The starting design is a nanobody that sits against a largely helical, acidic face of a bacterial ferredoxin. All structures and binding outcomes described here come from computation, not measurement.

Target sequence: MAYVVTDACIDVQDRSCIEECPVDCIYPGPRMMYINPEECVDCGRCEPACPVVSIYHEEDLPGDKEQFASINETVFLTLGVGSPGGARKVPPLPADHEEVASWTK

Starting nanobody: EVQLLESGGGLVQPGGSLRLSCAASGFNFSLFSMSWVRQAPGKGPEWVSAIKYYRGSTDYADSVKGRFTISRDNSKNTLYLQMNSLRAEDTAVYYCAKLRGRSGRRIDYRGQGTLVTVSS

This is the structural model for those sequences.
Amino acid sequence: MAYVVTDACIDVQDRSCIEECPVDCIYPGPRMMYINPEECVDCGRCEPACPVVSIYHEEDLPGDKEQFASINETVFLTLGVGSPGGARKVPPLPADHEEVASWTK
Amino acid sequence: EVQLLESGGGLVQPGGSLRLSCAASGFNFSLFSMSWVRQAPGKGPEWVSAIKYYRGSTDYADSVKGRFTISRDNSKNTLYLQMNSLRAEDTAVYYCAKLRGRSGRRIDYRGQGTLVTVSS
């Protein structure tokens, strides 16, 4: 189980969530922060830290945000980043997931 | 608003083949795992196969492994089930299902179904 960053983060990226993550699994992309579900330990500290309420447990995702579970997972796979074991071990993600990149607010 | 429309069912002899299709609309098909579930007359539903939203990784019930192949075409919003070496026990209504979440363990929506009858 993992927490999921959703559309409210797009073009905001407050970054308070990073400081709360004990395993450093929250990765900055160009428009959105992404949680690596292979690294998340389900602690929940990031959720209340986000001022725009962008982060949900995957089982609590509202219906209109269900796609973000797959978006957070697949961005690491399509970019070839995989599971580095911490956001500080790699540069910021070079691109967003295609659905985020084309997102209109 | 989510719609799943199965087709391709029919009457076929044992050992025969059928290809089922499921036309999906009302959601971003490529972002969701999909599944086939079947229900034989007078029986409870039985999971058949699933395919993940990324790289199309697949899983099958033991009763159909090696005979059935699930696939998807995200450009056409269509899920497929190729059924080979059909047996009488494969007779059922086959349903297309949209799954919830990353794990894909929960059905979110199910179609109307298409009947497959395997009989000599």
């Amino acid at each position: 189980m993992a927490y999921v960053v959703t559309d409210a983060c797009i073009d905001v990226q407050d970054r308070s969530c990073i400081e709360e993550c004990p395993v450093d699994c929250i990765y900055p992309g160009p428009r959105m922060m992404y949680i690596n579900p292979e690294e998340c330990v389900d602690c929940g500290r990031c959720e209340p830290a986000c001022p725009v309420v962008s982060i949900y447990h995957e089982e609590d995702l509202p219906g209109d945000k269900e796609q973000f579970a797959s978006i957070n997972e697949t961005v690491f796979l399509t970019l070839g980043v995989g599971s580095p074991g911490g956001a500080r071990k790699v540069p910021p993600l070079p691109a967003d997931h295609e659905e985020v990149a084309s997102w209109t607010k | 608003e989510v719609q799943l429309l199965e087709s391709g069912g029919g009457l076929v002899q044992p050992g025969g083949s059928l290809r089922l299709s499921c036309a999906a609309s009302g959601f971003n098909f490529s972002l969701f795992s999909m599944s086939w579930v079947r229900q034989a007359p007078g029986k409870g539903p039985e999971w058949v196969s699933a395919i993940k939203y990324y790289r199309g990784s697949t899983d099958y019930a033991d009763s159909v492994k090696g005979r059935f192949t699930i696939s998807r075409d995200n450009s056409k919003n269509t899920l497929y089930l190729q059924m080979n070496s059909l047996r009488a026990e494969d007779t059922a209504v086959y349903y297309c299902a949209k799954l919830r979440g990353r794990s894909g363990r929960r059905i979110d929506y199910r179609g109307q179904g298409t009947l497959v009858t395997v009989s000599s």

All three binding loops take part. In CDR1, N28 hydrogen-bonds to target E99, while L31 and F32 rest against target Q67. In CDR2, K52 forms a salt bridge with target E73, and Y53 and Y54 lie along the target helix from S70 to T78. In CDR3, R100 and R102 pair with target glutamates. Each mutant is compared with the baseline, meaning the best design so far.

What happens with R to N at position 100, where the CDR3 arginine forms a salt bridge with target E66? The mutant is a poorer predicted binder. It cannot be placed reliably on the target, but short, neutral asparagine plausibly lacks the reach and charge to engage that glutamate.

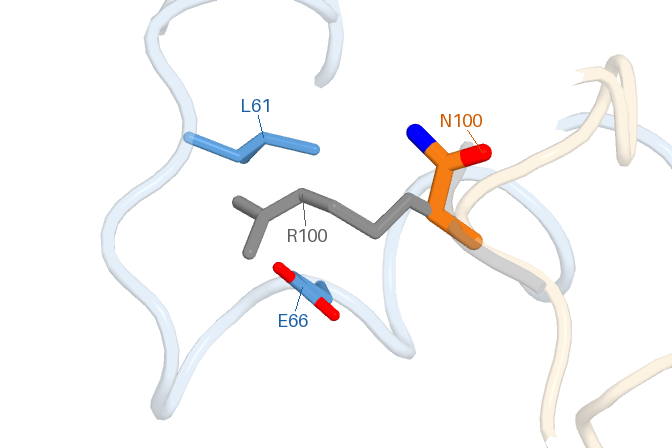
R to N at position 100, with the old side chain in gray, the new one in orange, and target L61 and E66 in blue. Only one of the repeated predictions is pictured each time, with dashes for its possible hydrogen bonds; the text follows the consensus of the predictions, so the two can differ.

Binder R102 touches target P37 and forms salt bridges with E38, E58 and E73. How does R to S at position 102 fare? The edit is expected to reduce affinity. Serine's contacts are uncertain, though it is probably too small to span this patch.

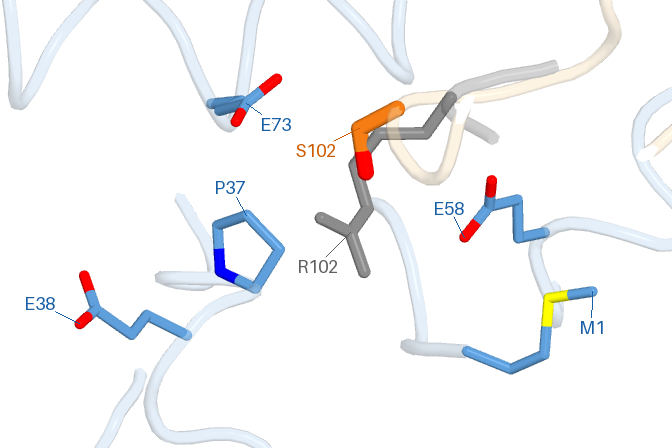
R to S at position 102, near target P37, E38, E58 and E73.

In CDR1, L31 lies against target Q67 and E99, and its backbone hydrogen-bonds to S70. Does L to I at position 31 matter? It brings a predicted loss. No dependable pose emerges; isoleucine branches closer to the backbone, which may disturb the loop's fit.

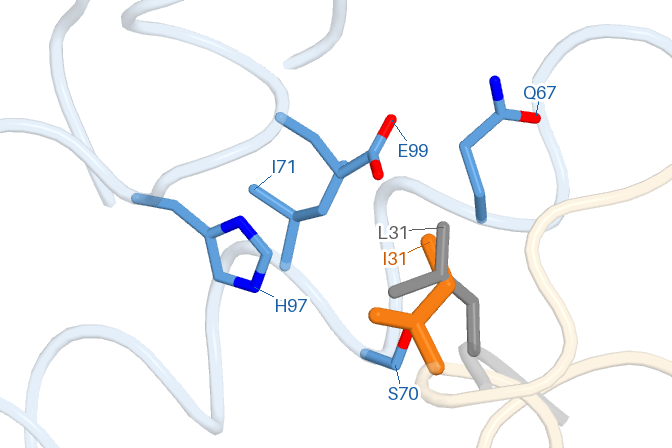
L to I at position 31, beside target Q67, S70 and E99.

What about R to P at position 102, replacing the arginine that reaches target P37, E38, E58 and E73? This is predicted to be harmful. The new arrangement is unresolved, but proline removes the charge and restricts the backbone, and either could contribute.

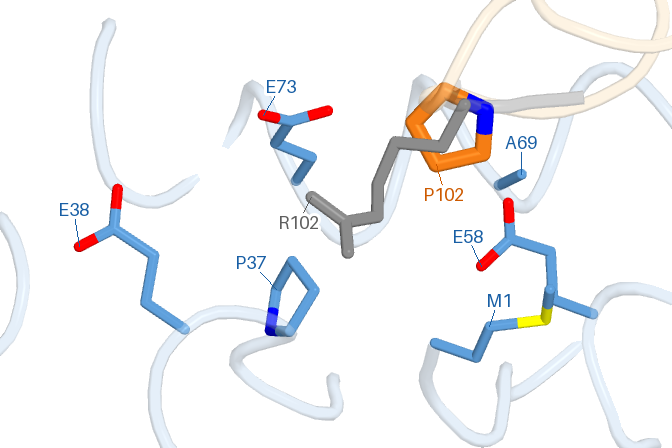
R to P at position 102, with target P37, E38, E58 and E73.

R55 in CDR2 makes no lasting contact with the target. What follows from R to N at position 55? The result is a poorer predicted binder with no clear placement. The contacts do not explain this loss.

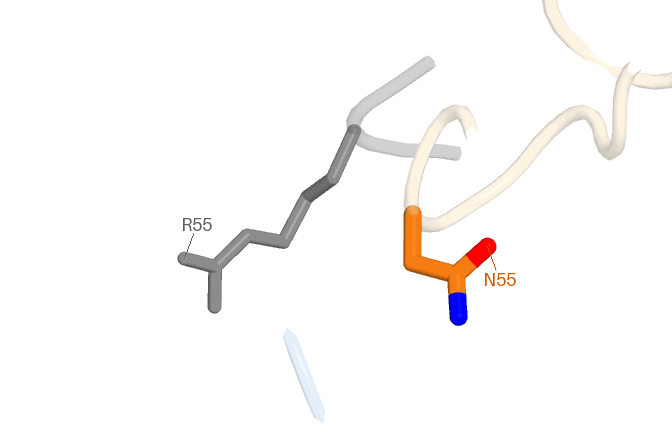
R to N at position 55, with no target residue close enough to draw.

How does Y to N at position 53 turn out, given that this CDR2 ring rests on target S70 and T74 and hydrogen-bonds to E73? Affinity is expected to fall. The mutant's geometry is uncertain, but asparagine, although it can form hydrogen bonds, probably cannot cover the helix as the ring does.

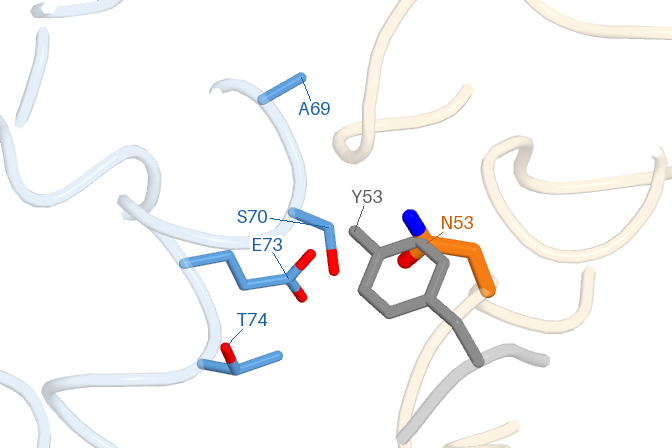
Y to N at position 53, alongside target S70, E73 and T74.

What does R to Y at position 102 do, in place of the arginine that touches target P37 and pairs with E38, E58 and E73? It gives a predicted gain and joins the baseline. The tyrosine nestles among target A2, V4, P37, E58, A69, N72 and E73. It hydrogen-bonds to the backbone of target Y3, and its own backbone bonds to E58. Filling this partly nonpolar site appears to be worth more than the salt bridges given up.

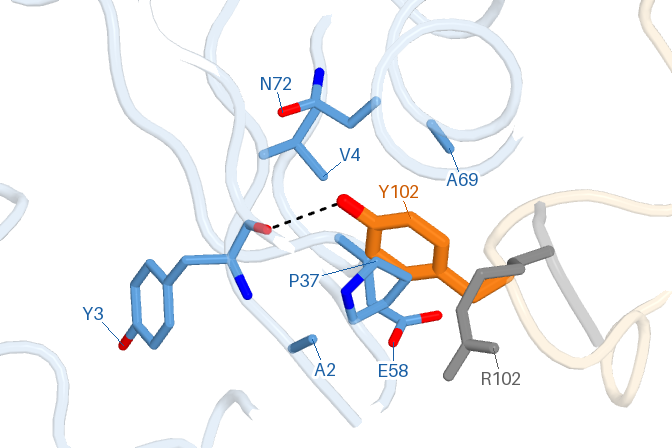
R to Y at position 102, among target A2, Y3, V4, P37, E58, A69 and N72.

Binder Y102 now reaches from target A2 and V4 across to the helix at A69 and E73. What is the effect of Y to A at position 102? The predicted loss is large. No convincing pose is found, and a lone methyl group would presumably leave most of the ring's space empty.

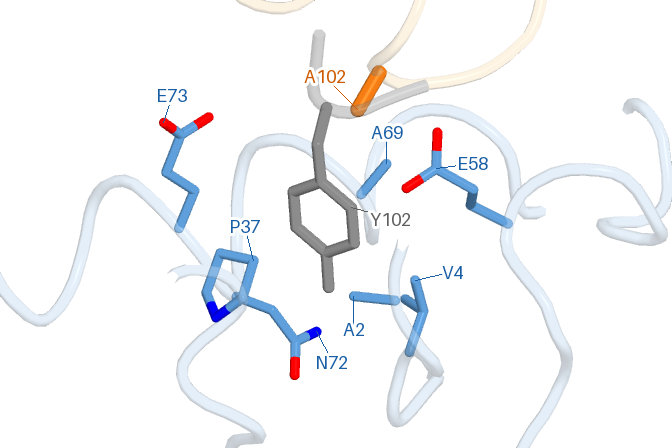
Y to A at position 102, with target A2, V4, P37, A69 and E73.

D108 in CDR3 holds its negative charge close to that of target E66. How does D to K at position 108 compare? The mutant is a poorer predicted binder, and its contacts cannot be assigned. Charge alone would favor lysine, so its length, or its effect on an already basic loop, may be the difficulty.

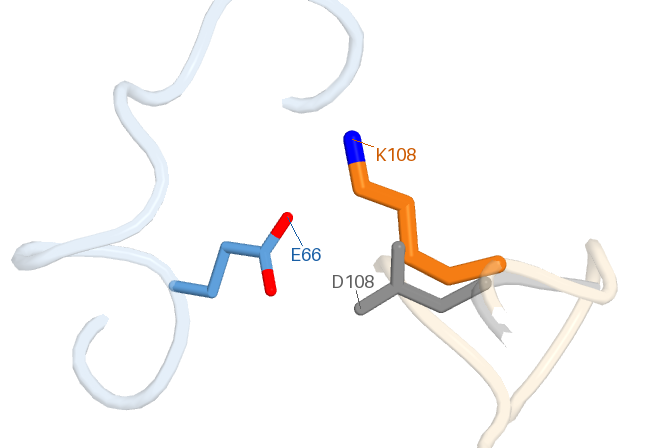
D to K at position 108, near target E66.

What comes of Y to L at position 102, where the ring contacts target V4, P37 and A69 and bonds to the Y3 backbone? The edit is expected to reduce affinity sharply. Leucine's placement is unknown, but the result suggests that hydrophobicity is not enough without tyrosine's flat shape, reach or hydroxyl.

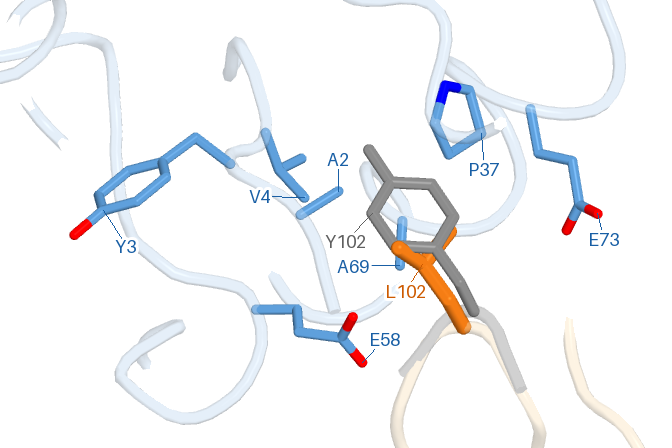
Y to L at position 102, facing target Y3, V4, P37 and A69.

With Y102 in place, binder R100 leans on target E66, forms a salt bridge with it and hydrogen-bonds to the backbone of L61. How does R to N at position 100 fare in this setting? It is predicted to be very harmful. The pose is uncertain, though asparagine again seems too short to keep those interactions and has no charge to offer.

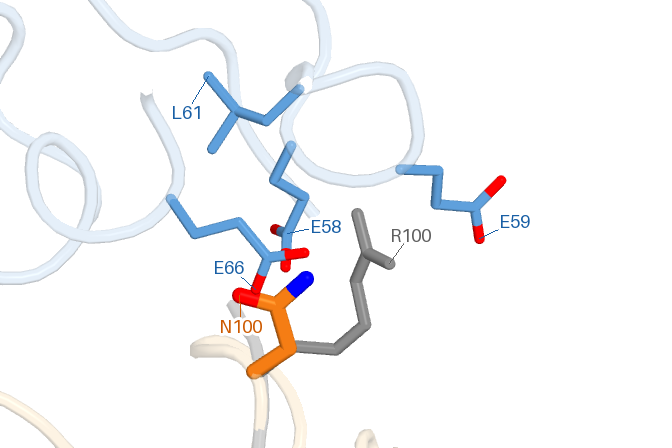
R to N at position 100, laid onto the earlier design's pose near target E58, E59, L61 and E66.

F32 in CDR1 sits against target E66 and Q67. What does adding a hydroxyl, through F to Y at position 32, change? It makes a far poorer predicted binder. Without a trustworthy pose, one can only suggest that the hydroxyl crowds the site or becomes buried without a partner.

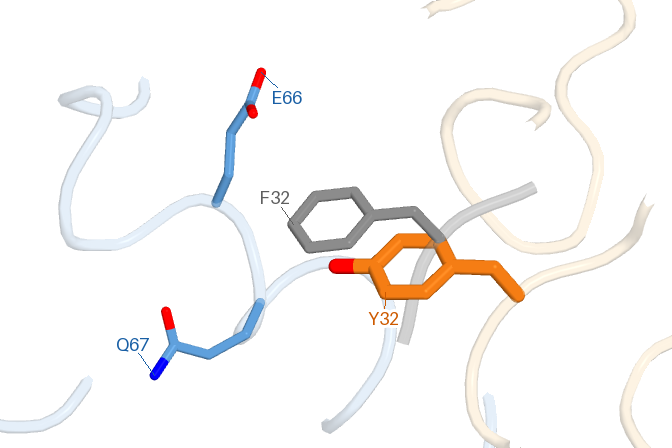
F to Y at position 32, against target E66 and Q67.

And R to K at position 100, replacing the arginine that engages target E66 and the L61 backbone? This is expected to enhance affinity greatly, and the mutant becomes the baseline. Lysine still lies against E66 but keeps neither the salt bridge nor the hydrogen bond. Elsewhere, binder R106 gains a salt bridge with target E58, and Y102 loses touch with target N72. Lysine's own contacts do not explain the gain; its slimmer tip may let the loop settle more favorably.

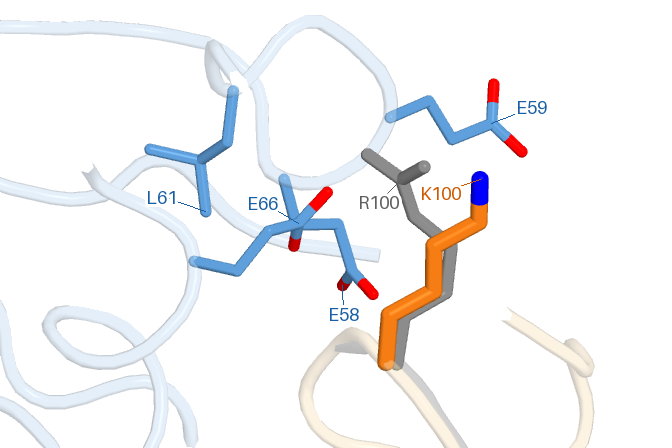
R to K at position 100, beside target E58, E59, L61 and E66.

R106 in CDR3 now pairs with target E58 and rests on E59. What does the same exchange, R to K at position 106, do here? The outcome is a predicted loss. Lysine forms its salt bridge with E59 instead, and binder Y102 regains contact with target N72. Arginine's broader tip may be better at engaging both neighboring glutamates in this baseline.

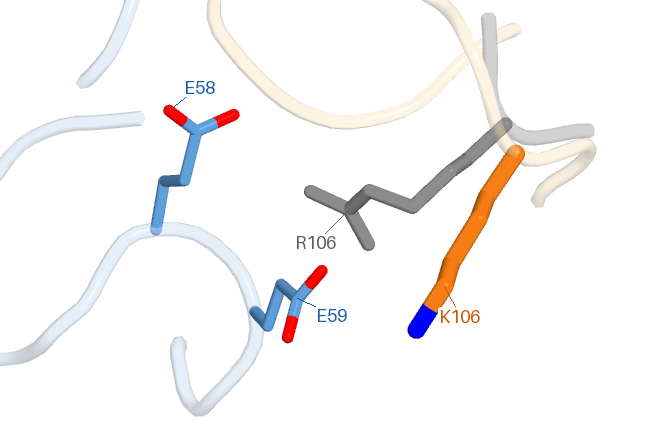
R to K at position 106, next to target E58 and E59.

How does Y to P at position 102 fare, where the tyrosine sits among target A2, V4, P37 and A69 and hydrogen-bonds to Y3 and E58? The mutant is a much poorer predicted binder, with no settled pose. Proline lacks both the aromatic ring and a backbone NH, so it probably sacrifices packing and hydrogen bonding together.

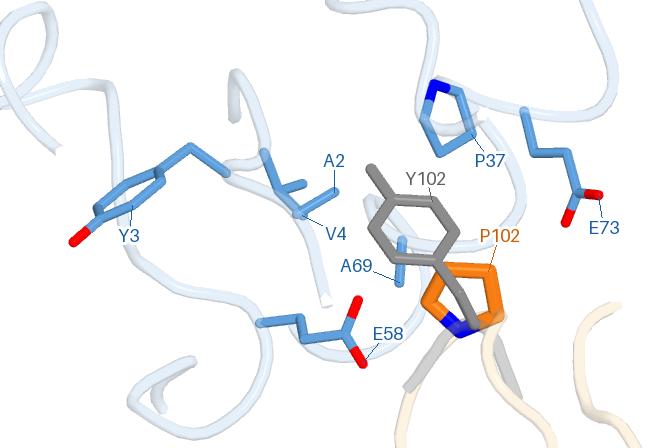
Y to P at position 102, with target A2, Y3, V4, P37, E58 and A69.

Y54 in CDR2 covers target T74, L77 and T78. What happens with Y to A at position 54? Predicted binding is about the same, and the baseline keeps its tyrosine. Alanine only grazes T74 and L77, which suggests that this ring's contacts add little overall.

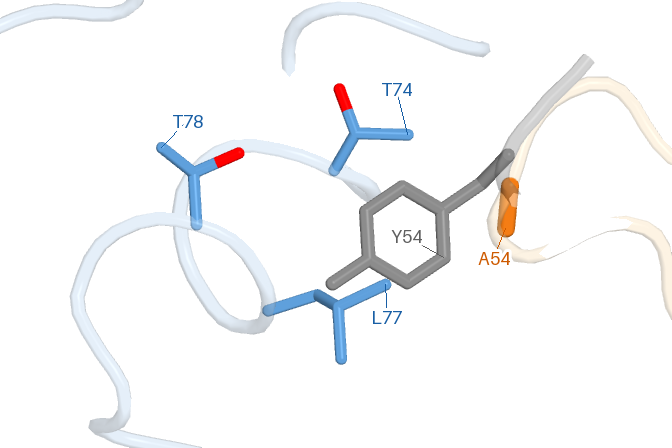
Y to A at position 54, near target T74, L77 and T78.

What about D to S at position 108, where the binder's aspartate lies near the like-charged target E66? The mutant is a better predicted binder, and the edit is kept. Serine hydrogen-bonds to E66, and binder K98 gains a salt bridge with the same glutamate. Binder R106 shifts its salt bridge from target E58 to E59, while K52 loses its pairing with target E73 and Y54 its contact with target T78. Since lysine at position 108 is predicted to be harmful in an earlier baseline, the benefit probably comes from relieving repulsion with a small polar group.

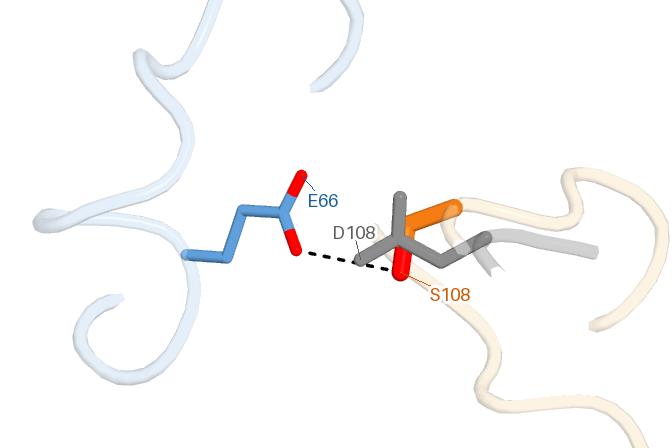
D to S at position 108, beside target E66.

The best design of the series carries R to K at position 100, R to Y at position 102 and D to S at position 108. It is a far better predicted binder than the start, and its interface is modelled with confidence.

Its sequence is: EVQLLESGGGLVQPGGSLRLSCAASGFNFSLFSMSWVRQAPGKGPEWVSAIKYYRGSTDYADSVKGRFTISRDNSKNTLYLQMNSLRAEDTAVYYCAKLKGYSGRRISYRGQGTLVTVSS

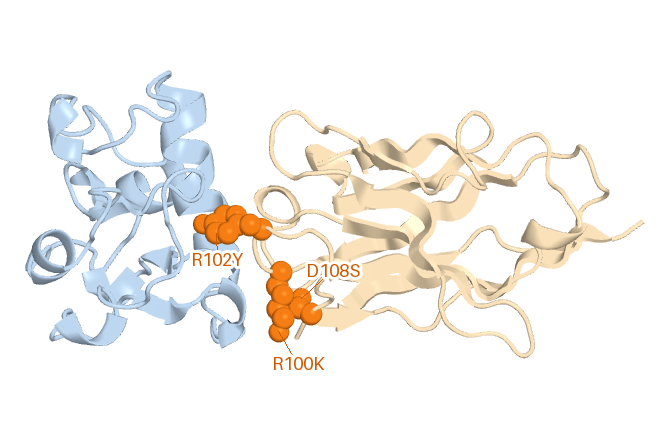
The whole final complex, with the target in pale blue, the binder in pale orange and the side chains that differ from the start as orange spheres.

Against this target, the predictions favor a CDR3 that combines close packing with carefully placed charge. Tyrosine is the preferred residue among those tried at position 102, where it fills the site around target A2, V4, P37 and A69 and, in the final model, hydrogen-bonds to the A69 backbone. Around target E66, the favored arrangement is lysine at position 100 and a small, neutral serine at position 108, with binder K98 supplying the salt bridge. Near target E58 and E59, position 106 does better with arginine than with lysine.

In the other loops, the predictions favor keeping the binder's leucine at 31, phenylalanine at 32 and tyrosine at 53 against the target helix, along with arginine at 55 for reasons that remain unclear. Position 54 tolerates alanine. They argue against small residues, leucine or proline at 102, asparagine at 53, 55 or 100, and even the modest steps to isoleucine at 31 or tyrosine at 32. Acidic as this surface is, a positive charge is not always its best predicted partner: tyrosine outranks arginine at 102, and serine helps at 108 where lysine does not.